Researcher: The target is the flagellar secretion chaperone FliS from Gammaproteobacteria: MTTNQTMTSDVKAPILQEYNRNPDTESKLADNPSKTILLLLQGVVDKGNLAKVCHQSNALVEKGFHLGRMTTILDALRDRLSMSENTPLAYDLDELYRYADKSIQEAVFEKDCFYLDSAIEILTEVRDAWLEMMHQTGQLADNG

The starting design is an 80-residue minibinder: METPRERVERFERESEELLERLARIAAGNERKRRLLPEVKPVFRRLMRAARRLIIADEESRREYLLFLIPLRDRLARRFR

Computed backbone of the complex, before any changes:
Amino acid sequence: MTTNQTMTSDVKAPILQEYNRNPDTESKLADNPSKTILLLLQGVVDKGNLAKVCHQSNALVEKGFHLGRMTTILDALRDRLSMSENTPLAYDLDELYRYADKSIQEAVFEKDCFYLDSAIEILTEVRDAWLEMMHQTGQLADNG
Amino acid sequence: METPRERVERFERESEELLERLARIAAGNERKRRLLPEVKPVFRRLMRAARRLIIADEESRREYLLFLIPLRDRLARRFR
Repeated sequence: MTTNQTMTSDVKAPILQEYNRNPDTESKLADNPSKTILLLLQGVVDKGNLAKVCHQSNALVEKGFHLGRMTTILDALRDRLSMSENTPLAYDLDELYRYADKSIQEAVFEKDCFYLDSAIEILTEVRDAWLEMMHQTGQLADNG
Repeated sequence: METPRERVERFERESEELLERLARIAAGNERKRRLLPEVKPVFRRLMRAARRLIIADEESRREYLLFLIPLRDRLARRFR
């Protein structure tokens, strides 16, 4: 029966890590626009994974908070696209983000995790492809 | 040797061939049949996006394809 005490501690650690994420640290990384997009993509995937844990634990209010956070991050990603509106990549990412947002809306009431998984998977693959592109173009330099 | 238009058209052709192969694989798996309608529009949007690269400068086109090709391949892995 020590499991309840341990589980409470273990479950809170990922959530506290997200809450303790320092916006000032991310602001320093925002001097590199490609890294800023990577951090936003990482954040939306993290919130999706938290929403899935909440769904599986039947913590539906907390699931809703994480889904709402995903939408806020997607809005931020789309706002940055309008700042770069003449690039082909920016335009196409907006369509991907709109599709992910639609999947998040469908996930609100779903009994299984089909739409939530779809959003997480698409955003994960976007993040990983973005990271690979940054690596191959030298945008991940330590001092960069 | 390959012109920018030829490279983009090759990317589009390879992507359509991949979608057709994924459709065959998905037909044999019920979960994947549910996923294919969600993924197919994404691939089609990416193919439309690539056509804009025909008039882009060489650096932008190279960078974008370095993103698009792995994204296409990663999304396709969901169906393996």

Where do they meet?

Modeller: The binder's second and third helices lie against a largely helical surface of FliS. It combines hydrophobic residues, including Leu89, Leu96, Tyr99, Val126, Trp130 and Met133, with acidic ones such as Asp92, Glu95, Glu121, Glu125 and Asp128. All structures and outcomes here are computed, with no experiment to confirm them.

Researcher: On the binder, do lysine in place of Arg48, histidine in place of Arg52 and leucine in place of Arg78 favour binding or disfavour it?

Modeller: They strongly favour predicted binding, and this variant becomes the running best. Position 48 has no stable contact either way. His52 keeps the target's Pro88 but gives up Tyr91 and a salt bridge to Asp92. Leu78 lies against the target's Glu121, as arginine did, and binder Glu38 gains target Tyr115. These modest changes don't explain so large a gain.

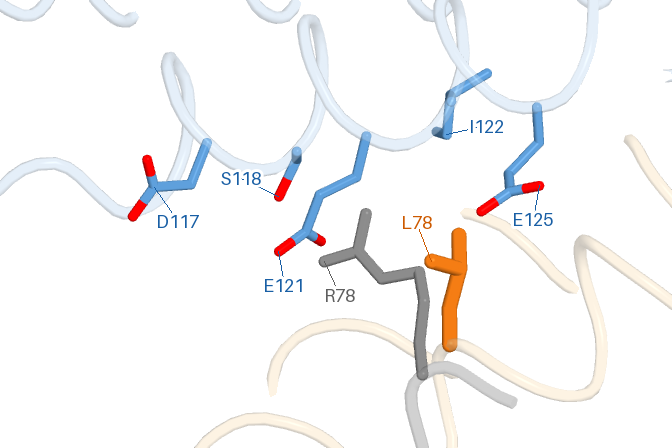
Leucine in place of Arg78 near target Glu121, Ile122 and Glu125, with the old side chain gray, the new one orange and target residues blue. Each close-up shows one of several predicted models, with close polar atoms joined by dashes; only those that persist from model to model count as bonds in the text.

Researcher: Do leucine in place of Ala49 and isoleucine in place of Leu78 bring stronger binding than the running best?

Modeller: No, predicted binding weakens sharply, and the binder has no reliable placement. Ala49 sits against the target's Asp92, perhaps with little room for leucine, but the change beside target Glu121 at position 78 could also be responsible.

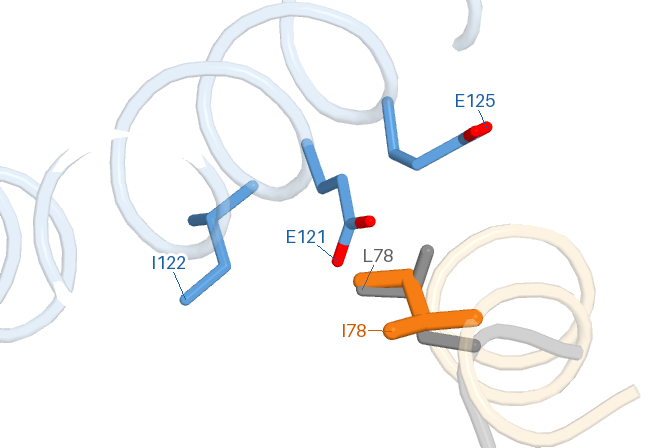
Isoleucine in place of Leu78, with target Glu121, Ile122 and Glu125.

Researcher: Evaluate the effect on affinity of glutamine in place of Leu35 and phenylalanine in place of Leu71.

Modeller: Computed affinity falls steeply, and the binder's position becomes uncertain. Leu35 touches the target's Phe114, while Leu71 nestles among its Glu125, Val126 and Ala129. Added polarity at the first site or crowding at the second could account for it.

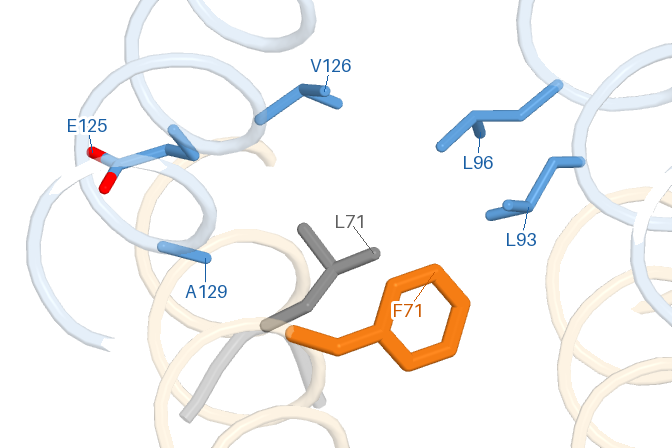
Phenylalanine in place of Leu71, overlaid on the earlier pose, with target Leu96, Glu125, Val126 and Ala129.

Researcher: Can I order alanine in place of Pro70 with methionine in place of Leu78 without worrying about losing binding?

Modeller: On the predictions, yes: binding should improve, and this becomes the running best. Ala70 meets the target's Ala129 and Glu132, where proline had no lasting contact. Met78 trades target Glu121 for hydrophobic Ile122, while binder Glu38 loses target Tyr115. Removing proline may regularise the third helix, and flexible methionine may fit better, but their contributions can't be separated.

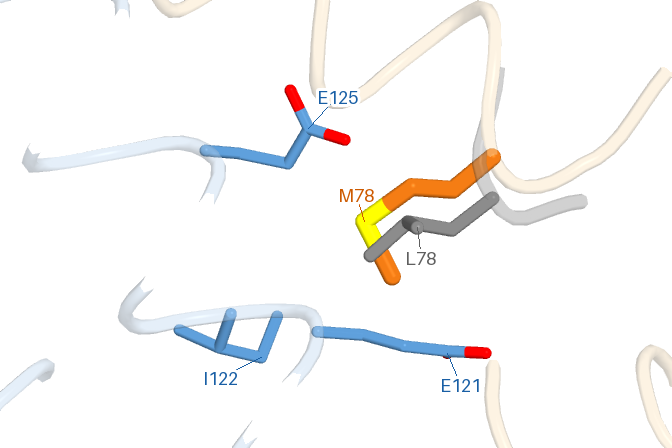
Methionine in place of Leu78, with target Glu121, Ile122 and Glu125.

Researcher: How does binding shift, if at all, with glutamine in place of Glu38 and isoleucine in place of Leu66?

Modeller: It shows no real predicted shift, so neither is kept. Glu38 hydrogen-bonds to the target's Tyr99 and Tyr115. Glutamine still bonds to Tyr99 and rests against Phe114 and Tyr115. Ile66 retains leucine's partners, target Met133 and Gln136.

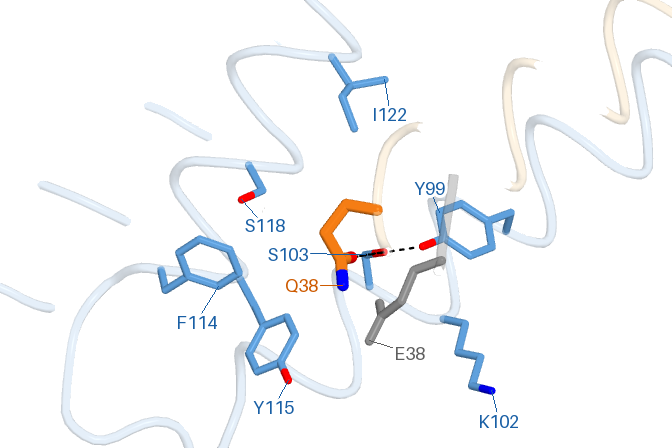
Glutamine in place of Glu38, with target Tyr99, Phe114 and Tyr115.

Researcher: Does methionine in place of Glu38 improve affinity?

Modeller: No, modelled affinity is steady, and Glu38 stays. Methionine gives up the hydrogen bonds and spreads over the target's Tyr99, Phe114, Tyr115, Ser118 and Ile122. Binder Pro41 also reaches target Tyr99, and binder Leu75 reaches target Ile122. The extra packing may simply offset the lost polar bonds.

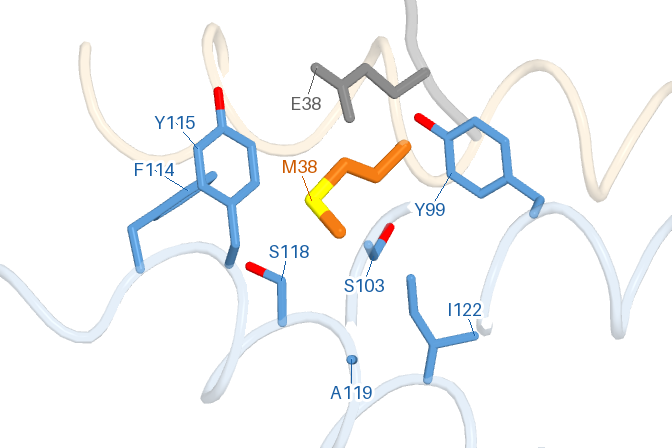
Methionine in place of Glu38, with target Tyr99, Phe114, Tyr115, Ser118 and Ile122.

Researcher: Do tyrosine in place of Arg34 and histidine in place of Tyr64 favour binding or disfavour it?

Modeller: They heavily disfavour it in the prediction, which yields no trustworthy arrangement. Arg34 lies on the target's Phe114, and Tyr64 on its Leu89 and Trp130. Smaller, more polar histidine may cover that hydrophobic patch poorly, though losing the arginine could matter as much.

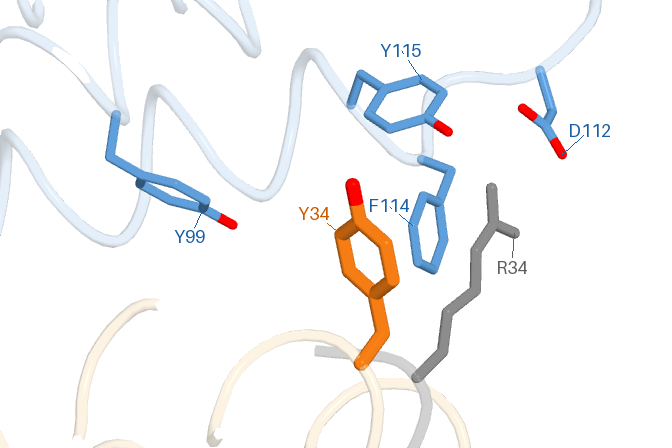
Tyrosine in place of Arg34, with target Asp112, Phe114 and Tyr115.

Researcher: Do asparagine in place of Arg31 and lysine in place of Arg74 give stronger binding than the running best?

Modeller: No, predicted binding is much weaker. Arg31 touches the target's Phe114 and forms a salt bridge with Glu121, while asparagine holds neither. Arg74 bridges to target Glu125, Asp128 and Glu132, but lysine keeps only the Glu132 bridge. Arginine's broad guanidinium group probably serves clustered acids better, although both positions lose charge pairing here.

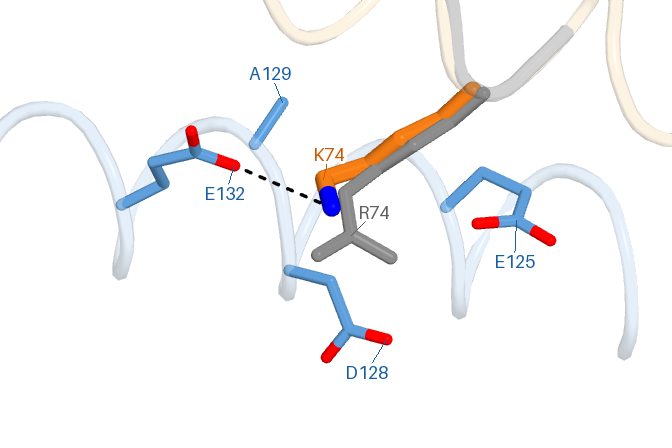
Lysine in place of Arg74, with target Glu125, Asp128, Ala129 and Glu132.

Researcher: Evaluate glutamate in place of Ala27, alanine in place of Val39 and arginine in place of Met78.

Modeller: Predicted affinity decreases. Position 27, in the first helix, stays clear of the target. Ala39 loses valine's contact with target Tyr99, and Arg78 exchanges target Ile122 for a salt bridge with Glu121. Binder Arg34, Glu38 and Arg45 also shed contacts. The new bridge apparently fails to repay the lost packing.

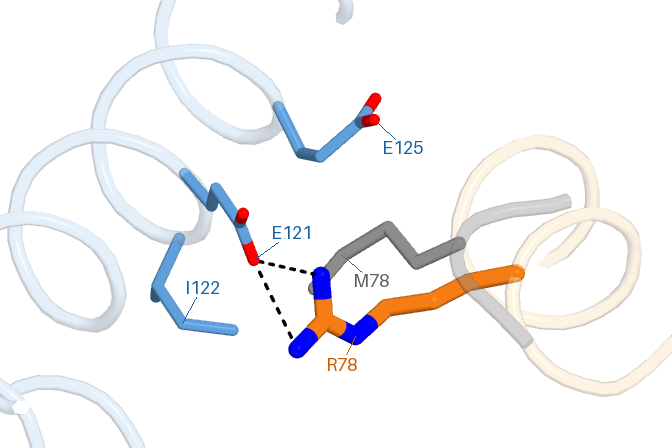
Arginine in place of Met78, with target Glu121, Ile122 and Glu125.

Researcher: Can I order tyrosine in place of Arg34, lysine in place of Leu66 and tyrosine in place of Arg74 without risking binding?

Modeller: No, binding is expected to drop a long way, and no dependable complex emerges. Tyrosine can't reproduce Arg74's salt bridges, and Lys66 would put a charge beside the target's Met133. Tyr34, at the Phe114 end of the target site, appears in another poor variant, again without being isolated.

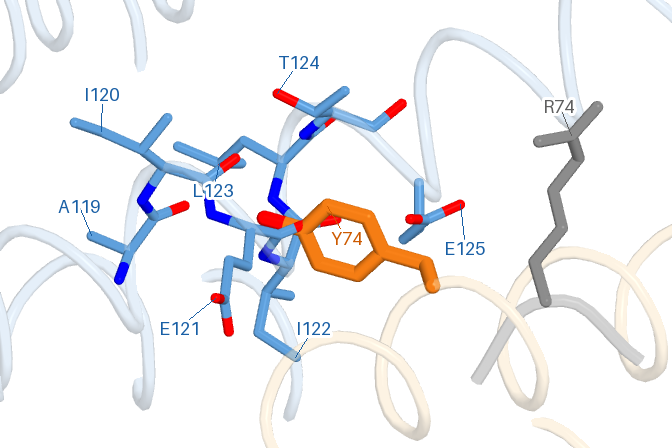
Tyrosine in place of Arg74, overlaid on the earlier pose, with the target stretch from Ala119 to Glu125.

Researcher: How does binding shift, if at all, with isoleucine in place of Leu71?

Modeller: It shifts far downward in the prediction. Leucine fits against the target's Glu125, Val126 and Ala129, whereas isoleucine only grazes Ala129. Binder Glu38 also loses its hydrogen bond to target Tyr99. The isomers are similarly hydrophobic, so shape is the likely cause: isoleucine branches next to the backbone, leucine farther out.

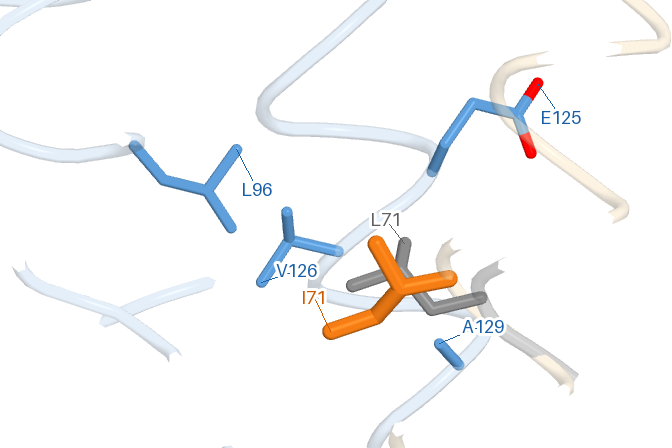
Isoleucine in place of Leu71, with target Leu96, Glu125, Val126 and Ala129.

Researcher: Do lysine in place of Arg31 and histidine in place of Arg74 improve affinity?

Modeller: No, computed affinity drops greatly. Lys31 loses the bridge to target Glu121 and just brushes Phe114. His74, probably mostly neutral, hydrogen-bonds to target Glu125 and Glu132 but forms no salt bridges. The binder's Glu38, Arg45 and Leu71 lose interactions too, suggesting a wider loosening.

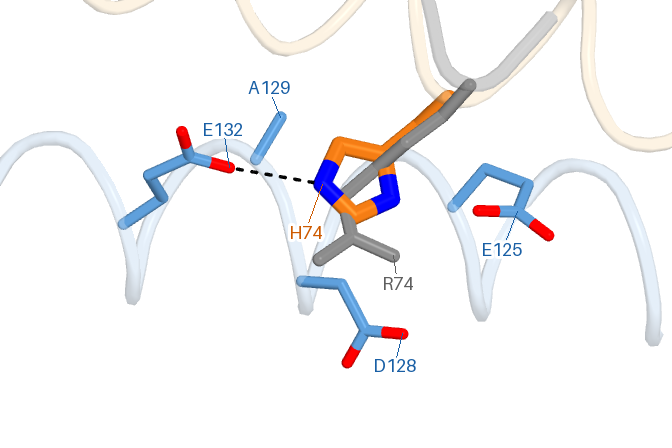
Histidine in place of Arg74, with target Glu125, Asp128, Ala129 and Glu132.

Researcher: Does isoleucine in place of Arg45 favour binding or disfavour it?

Modeller: It strongly favours predicted binding, and this variant becomes the running best. Arginine forms a salt bridge with the target's Glu95. Isoleucine still touches Glu95 and adds Leu96. Binder Pro41 gains target Tyr99, while binder Glu38 shifts its packing from target Tyr99 to Tyr115 and nears the like charge of Glu106. Covering Leu96 seems worth more than the bridge, which presumably competes with water.

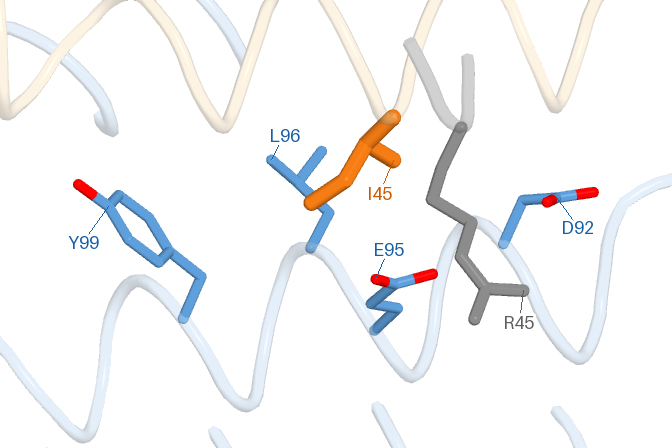
Isoleucine in place of Arg45, with target Asp92, Glu95, Leu96 and Tyr99.

Researcher: Do valine in place of Leu35, valine in place of Leu66 and glutamate in place of Ala70 bring stronger binding than the running best?

Modeller: No, modelled binding weakens. Val35 rests on the target's Phe114, which leucine only skims, and Val66 keeps target Met133 and Gln136. Glu70 keeps alanine's partners but sets an acid beside target Glu132, a plausible repulsion. Binder Arg31 also loses its salt bridge, and binder His52 and Leu71 lose packing, so the cause is uncertain.

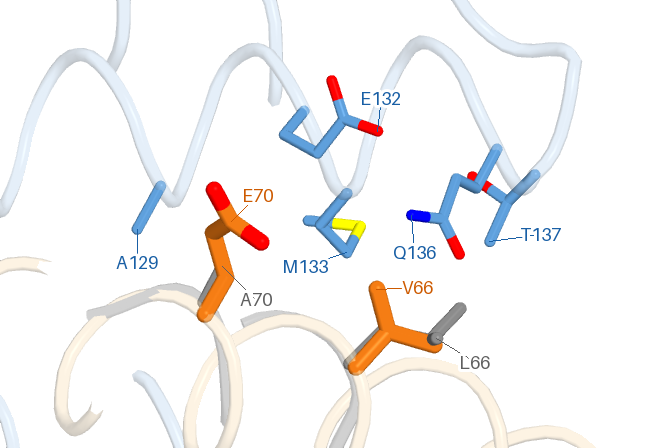
Glutamate in place of Ala70 and valine in place of Leu66, with target Ala129, Glu132, Met133 and Gln136.

Researcher: Evaluate glutamine in place of Glu63, glutamate in place of Tyr64 and isoleucine in place of Phe67.

Modeller: Predicted affinity decreases sharply. Gln63 loses the target's Met133, and Glu64 loses its Trp130. Phe67 spans target Leu93, Val126, Ala129, Trp130 and Met133. Isoleucine keeps the last two and gains Leu89, but misses the rest. Together they probably leave this hydrophobic patch underfilled, with a charge at its edge.

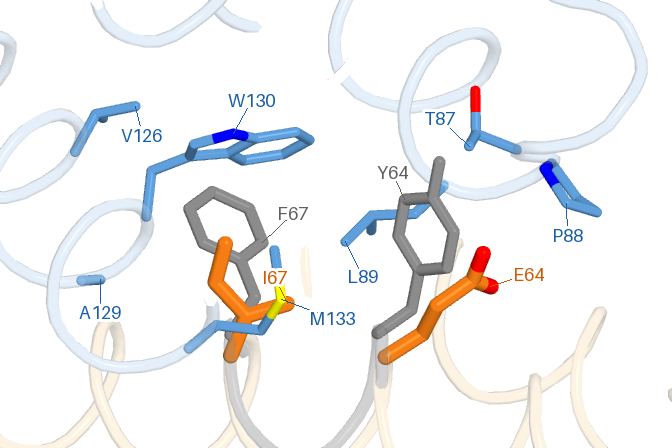
Isoleucine in place of Phe67 and glutamate in place of Tyr64, with target Leu89, Val126, Trp130 and Met133.

Researcher: Can I order phenylalanine in place of Leu35 with leucine in place of Arg74 and expect to keep binding?

Modeller: No, predicted binding drops substantially. Phe35 settles on the target's Ser118, leaving leucine's light contacts with Phe114 and Glu121. Leu74 keeps arginine's packing against target Glu125, Asp128 and Ala129 but none of its salt bridges, and a new bridge from binder Lys48 to target Asp92 doesn't rescue the variant. Packing alone looks insufficient at 74, though Phe35 may contribute.

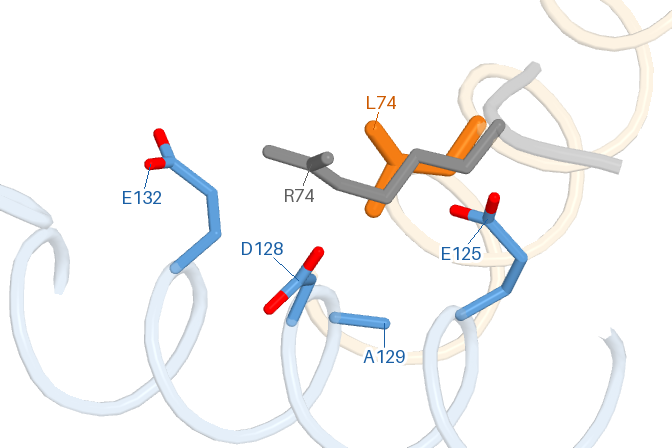
Leucine in place of Arg74, with target Glu125, Asp128, Ala129 and Glu132.

Researcher: How does binding shift, if at all, with phenylalanine in place of Leu66?

Modeller: Computed binding stays about level, so Leu66 remains. The ring keeps the target's Met133 and Gln136 and adds Glu132, but binder Ala70 loses Glu132 and binder Phe67 loses target Val126. Gains and losses appear to cancel.

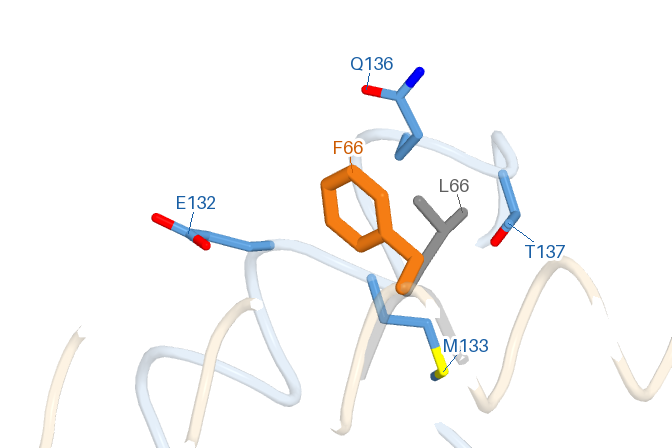
Phenylalanine in place of Leu66, with target Glu132, Met133, Gln136 and Thr137.

Researcher: Which design is best overall?

Modeller: The variant that introduces Ile45, which also carries Lys48, His52, Ala70 and Met78. It is predicted to bind far better than the start, with a confidently modelled interface. Its sequence is: METPRERVERFERESEELLERLARIAAGNERKRRLLPEVKPVFRILMKAARHLIIADEESRREYLLFLIALRDRLARMFR

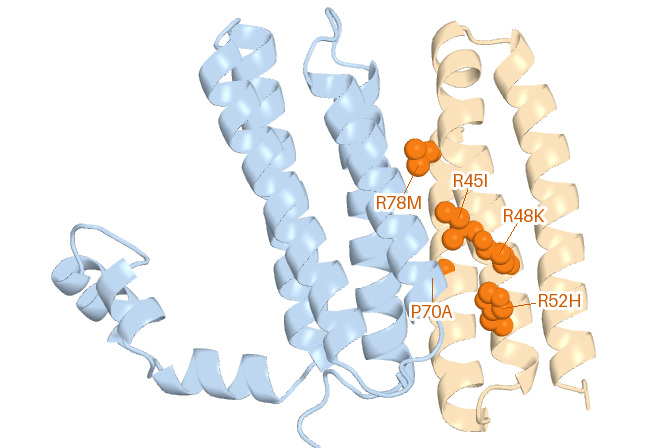
The final complex, with the target pale blue, the binder pale orange and side chains that differ from the start as orange spheres.

Researcher: What does this target want from a binder?

Modeller: The predictions favour closely fitted hydrophobic side chains, with arginines reaching nearby acids. The clearest evidence comes from single substitutions: isoleucine at binder position 45, covering target Leu96, and leucine rather than isoleucine at 71, against target Val126 and Ala129.

Combined substitutions point less firmly to aromatic Tyr64 and Phe67 over the target's Trp130 patch, alanine at 70 and methionine at 78. They also support Arg74 facing target Glu125, Asp128 and Glu132, and Arg31 facing target Glu121. Every variant replacing either arginine fares far worse, though always with another change present.

Binder position 38 tolerates glutamine or methionine, and 66 tolerates isoleucine or phenylalanine, without predicted gain. The predictions caution against shrinking the aromatics, stripping charge from the acidic cluster, placing an acid at 70, or assuming that every salt bridge is worth more than the packing that could replace it.